Designing a nanobody against an RCK C-terminal domain-containing protein

The target is an RCK C-terminal domain-containing protein from a Poribacteria bacterium, and the sequence used may be a single domain of it.

Target sequence: MEAEAVWELMGGAERIVVAKGKRVETFVPTEDTQESILKVVLGRSGSLRAPTVRTGDVFLVGYNAALYETEAPFV

Starting nanobody: DVQLVESGGGLVQPGGSLRLSCAASGFVSSIDKMGWFRQAPGKEREFIGSIDVRSGSTFYAVSEKGRFTISRDNSKNTLYLQMNSLRPEDTAVYYCAARNLRPVVITIYWGQGTLVTVSS

The site on the target includes a strand from Thr52 to Thr55, helical residues between Glu69 and Phe74, and loop residues such as Gly56 and Val75. Numbering is sequential along each chain and follows no antibody scheme. All structures and outcomes here are computed predictions, and no binding has been measured. Each mutant is compared with the template, meaning the best design so far. The initial template is the starting nanobody, which cannot be placed on the target with confidence.

K33D+I108F ranks lower than the template. It reverses a charge in CDR1 and puts an aromatic ring in CDR3, but neither design has a reliable pose, so contacts cannot explain the result.

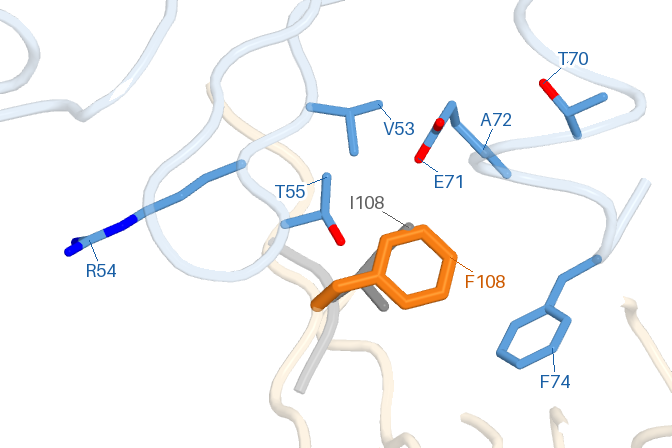
I108F is shown with the target's Val53, Thr55 and Phe74, with the old side chain gray, the new one orange and target residues blue. Only one of the repeated predictions is pictured each time, with dashes for its possible hydrogen bonds; only those that persist from model to model count as bonds in the text.

F59M+T107Y is predicted to bind worse. CDR2 trades a ring for a flexible chain, while CDR3 gains a bulky phenol. Placement remains uncertain, and the two effects cannot be separated.

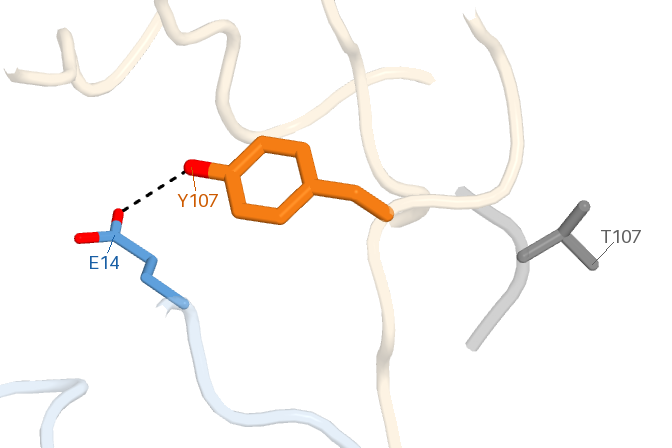
T107Y is shown with the target's Glu14, the old binder overlaid on the new pose.

V105K is predicted to impair binding. A small hydrophobic side chain in CDR3 becomes long and positively charged, again without a trustworthy pose to interpret.

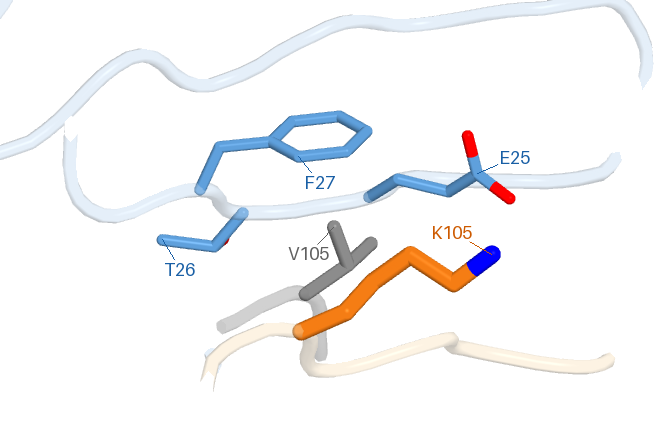
V105K is shown with the target's Glu25, Thr26 and Phe27, the old binder overlaid on the new pose.

I106F+I108N also ranks lower. One CDR3 isoleucine turns aromatic and the other polar, and the nanobody still has no well-defined position.

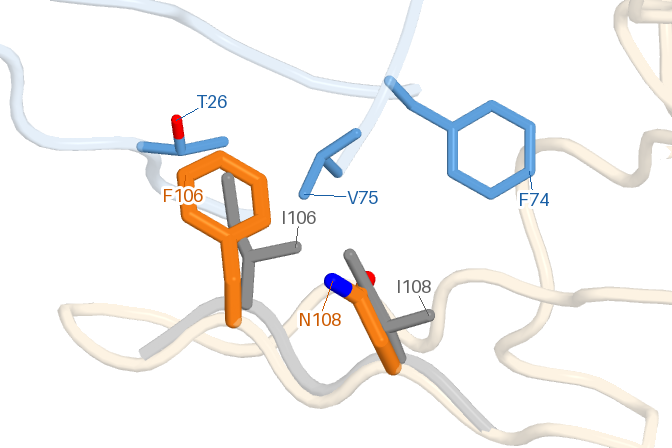
I106F+I108N is shown with the target's Thr26, Phe74 and Val75, the old binder overlaid on the new pose.

With I108L, the modelled interface improves greatly, and this mutant becomes the template. A credible pose emerges in which Leu108 rests against the target's Val53, Thr55, Glu71 and Phe74, while its backbone hydrogen-bonds to that of the target's Arg54. It thus spans strand and helix. Leucine branches farther from the backbone than isoleucine, which may ease the fit in this particular sequence.

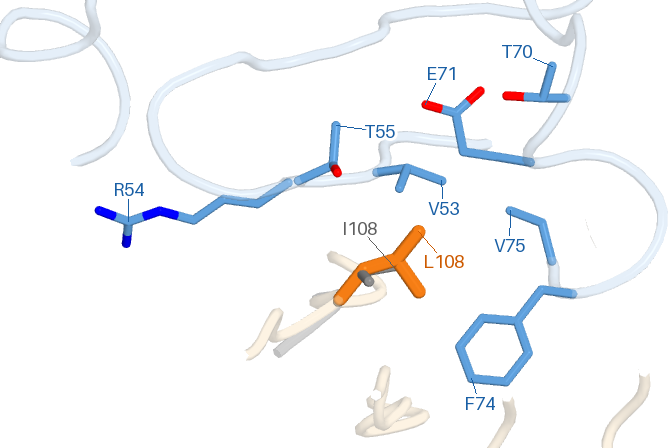
I108L is shown with the target's Val53, Arg54, Thr55, Glu71 and Phe74.

K33M+L108N is predicted to bind far worse, and the pose becomes unreliable. In the template, both Lys33 and Leu108 touch the target's Phe74. A polar amide at 108 is probably costly to bury against that ring, although the mutation at 33 may contribute.

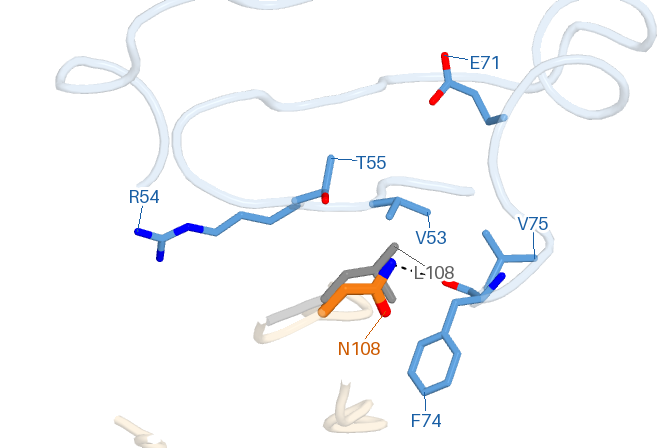
L108N is shown with the target's Val53, Thr55 and Phe74.

A98F+I106Y ranks far lower, also without a dependable pose. The template's Ala98 only grazes the target's Phe74, while Ile106 lies against the target's Val53 and pairs its backbone with Thr52 and Arg54 of that strand. Either new ring could crowd this close arrangement.

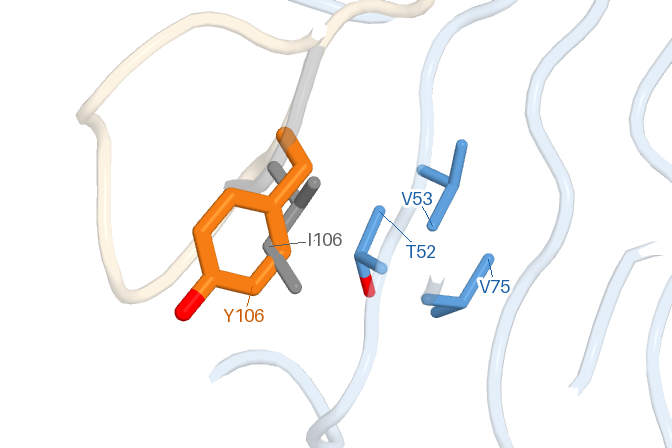
I106Y is shown with the target's Thr52, Val53 and Val75.

With I106G+T107E, the modelled interface deteriorates sharply and placement becomes uncertain. Glycine removes the side chain that meets the target's Val53 and may loosen the paired backbone. Glutamate replaces a threonine lying against the target's Arg54, but any attraction between the charges fails to rescue this mutant.

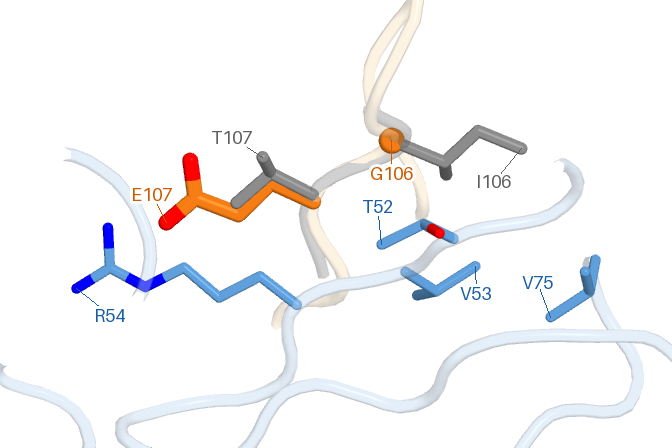
I106G+T107E is shown with the target's Thr52, Val53 and Arg54.

V104A+T107V is predicted to improve binding, and both mutations are carried forward. Val104 sits against the target's Met1, whereas Ala104 only brushes that residue and its neighbours Leu48 and Thr52. Val107 keeps the contact with the target's Arg54, exchanging a hydroxyl for a methyl that may better suit the arginine's hydrocarbon stem. The binder's Asp1 also gains a salt bridge to that arginine. Neither mutation can be credited alone.

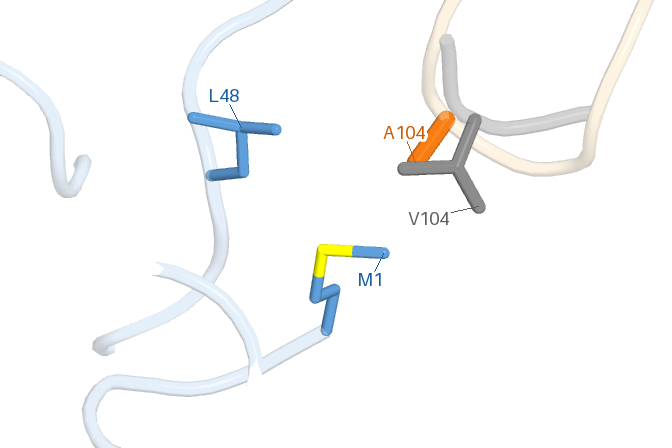
V104A is shown with the target's Met1 and Leu48.

Y109W ranks lower. Tyr109 makes glancing contact with the target's Arg54, and the larger tryptophan finds no consistent partner. So small a change in contacts does little to explain the decline.

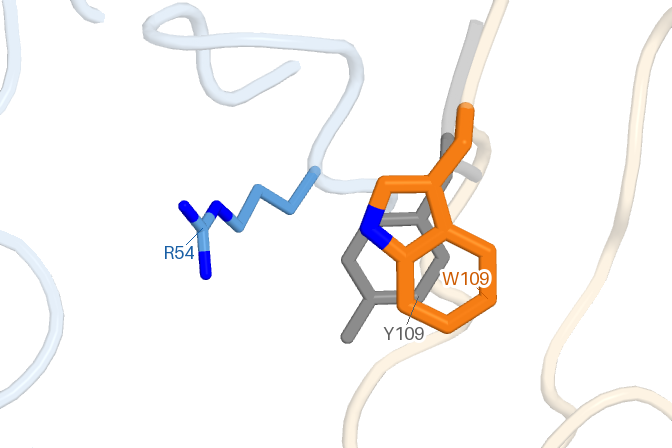
Y109W is shown with the target's Arg54.

G35D is predicted to bind worse. Gly35 in CDR1 lies just within reach of the target's Phe74, whereas aspartate makes no lasting contact and the pose shifts. CDR3 gains contacts with the target's Arg54, Thr55 and Phe59, but the binder's Lys33 and Phe37 leave Phe74, and Asp1 loses its salt bridge. There may be little room for a side chain here, especially a charged one.

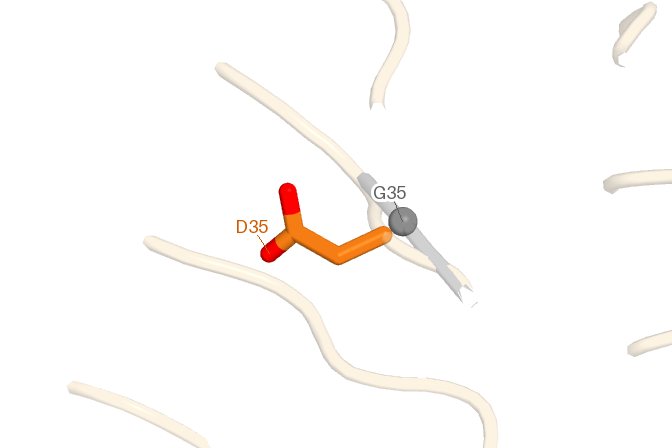
G35D is shown with the old binder overlaid on the new pose and no target residue near enough to draw.

With K33L+L108I, the modelled interface improves, giving a new template. Leu33 retains the contact with the target's Phe74 without carrying a charge. Ile108 keeps the packing and backbone bond that leucine makes in the preceding template, adding contact with the target's Glu71 and a backbone bond to its Gly56.

Elsewhere, the binder's Arg45 and Ile106 reach the target's Thr70 and Val75, respectively. The binder's Arg99 moves its hydrogen bond from the backbone of Val75 to that of Phe74, while its Phe47 and Ser50 lose touch with Phe74. Isoleucine also occupies 108 in the starting nanobody, so its value may depend on the surrounding mutations, or Leu33 may supply the gain.

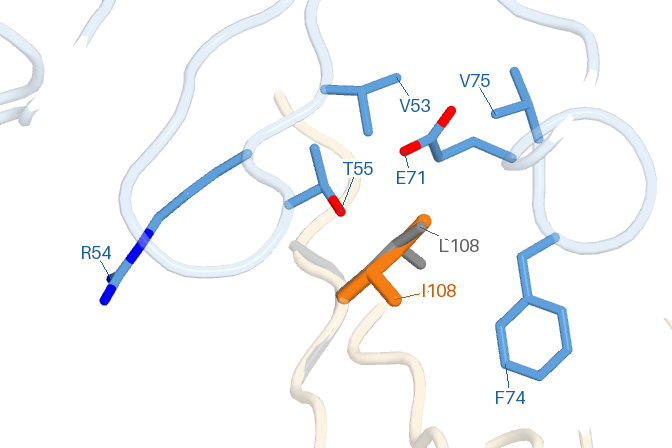
L108I is shown with the target's Val53, Thr55, Glu71 and Phe74.

R99I+V105L is predicted to impair binding severely. Ile99 still touches the target's Phe74, but its side chain cannot donate arginine's hydrogen bond. Leu105 keeps contact with the target's Thr52 and reaches its Leu9, yet the binder's Leu33, Arg45 and Ile108 lose their respective contacts with the target's Phe74, Thr70 and Glu71. The missing hydrogen bond is a plausible cause, though it is not tested separately.

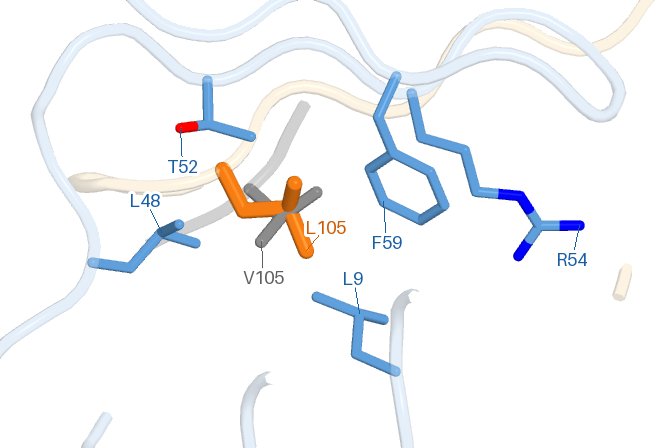
V105L is shown with the target's Leu9 and Thr52.

R54G+I108M ranks lower. The binder's own Arg54, in CDR2, has no stable contact with the target, nor does the glycine replacing it. Met108 holds on to the target's Arg54, Thr55 and Phe74 but loses Val53, Glu71 and the bond to Gly56, although the binder's Phe47 regains Phe74. An unbranched chain may fill this space less well, but an indirect effect of the glycine is also possible.

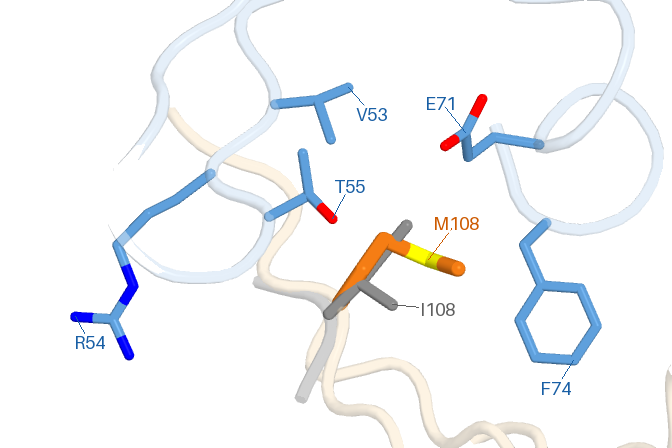
I108M is shown with the target's Val53, Thr55, Glu71 and Phe74.

L33V+V105F is predicted to bind worse. The shorter Val33 still meets the target's Phe74. Phe105 touches the target's Met1 and Leu9 as well as Thr52, and the binder's Trp110 reaches the target's Thr70. These contacts do not explain the decline, which shows that touching more of the target need not make a better design.

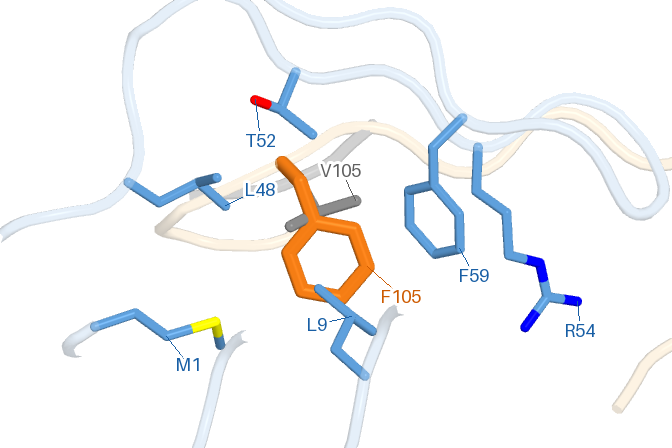
V105F is shown with the target's Met1, Leu9 and Thr52.

With G35M, the modelled interface deteriorates greatly. Methionine gives up glycine's light touch on the target's Phe74 and finds no regular partner. The binder's Phe37 slips from Phe74 to the adjacent Pro73, its Ala97 leaves Phe74, and its Arg45 leaves the target's Thr70. Since both a charged and a hydrophobic replacement disturb this region, glycine probably serves by leaving space.

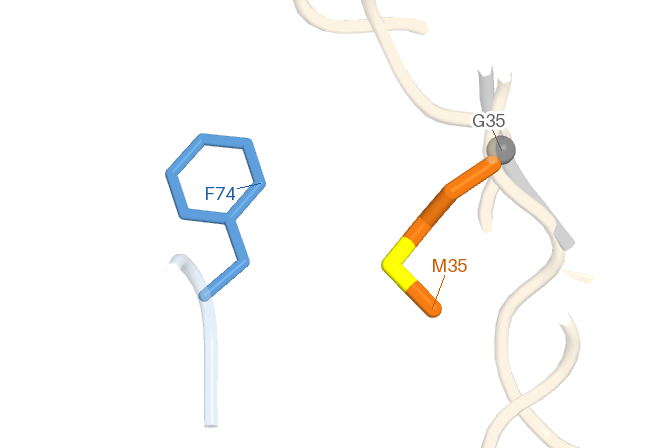
G35M is shown with the target's Phe74.

The best design overall is the template formed by K33L+L108I. With position 108 back at isoleucine, it differs from the start by K33L+V104A+T107V. It ranks far higher than the start, and its interface is predicted with confidence.

Best design: DVQLVESGGGLVQPGGSLRLSCAASGFVSSIDLMGWFRQAPGKEREFIGSIDVRSGSTFYAVSEKGRFTISRDNSKNTLYLQMNSLRPEDTAVYYCAARNLRPAVIVIYWGQGTLVTVSS

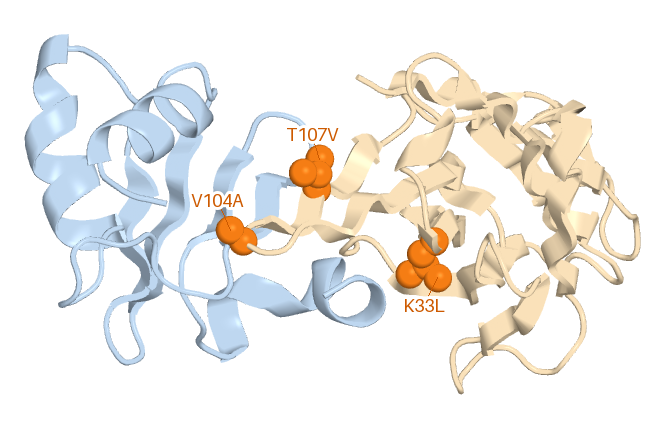
The whole complex is shown with the target pale blue, the binder pale orange and side chains that differ from the start as orange spheres.

The predictions favor a binder that pairs its CDR3 backbone with the target's stretch from Thr52 to Gly56, using branched hydrophobic side chains: isoleucine at 106, valine at 107, and isoleucine or leucine at 108, depending on context. They also favor surrounding the target's Phe74 with the binder's Leu33, Phe37, Ala97 and Ile108, with Gly35 leaving room and Arg99 bonding to the target's backbone. From the framework, Asp1 forms a salt bridge with the target's Arg54, and Trp110 hydrogen-bonds to its Thr55. The favored design keeps binder positions 104 and 105 small.

Single mutations argue against aspartate or methionine at 35, tryptophan at 109 and, in the starting sequence, lysine at 105. Paired mutations give less certain warnings against losing Arg99, enlarging 98 or 105, placing a ring or glycine at 106, charging 107, or putting asparagine, phenylalanine or methionine at 108.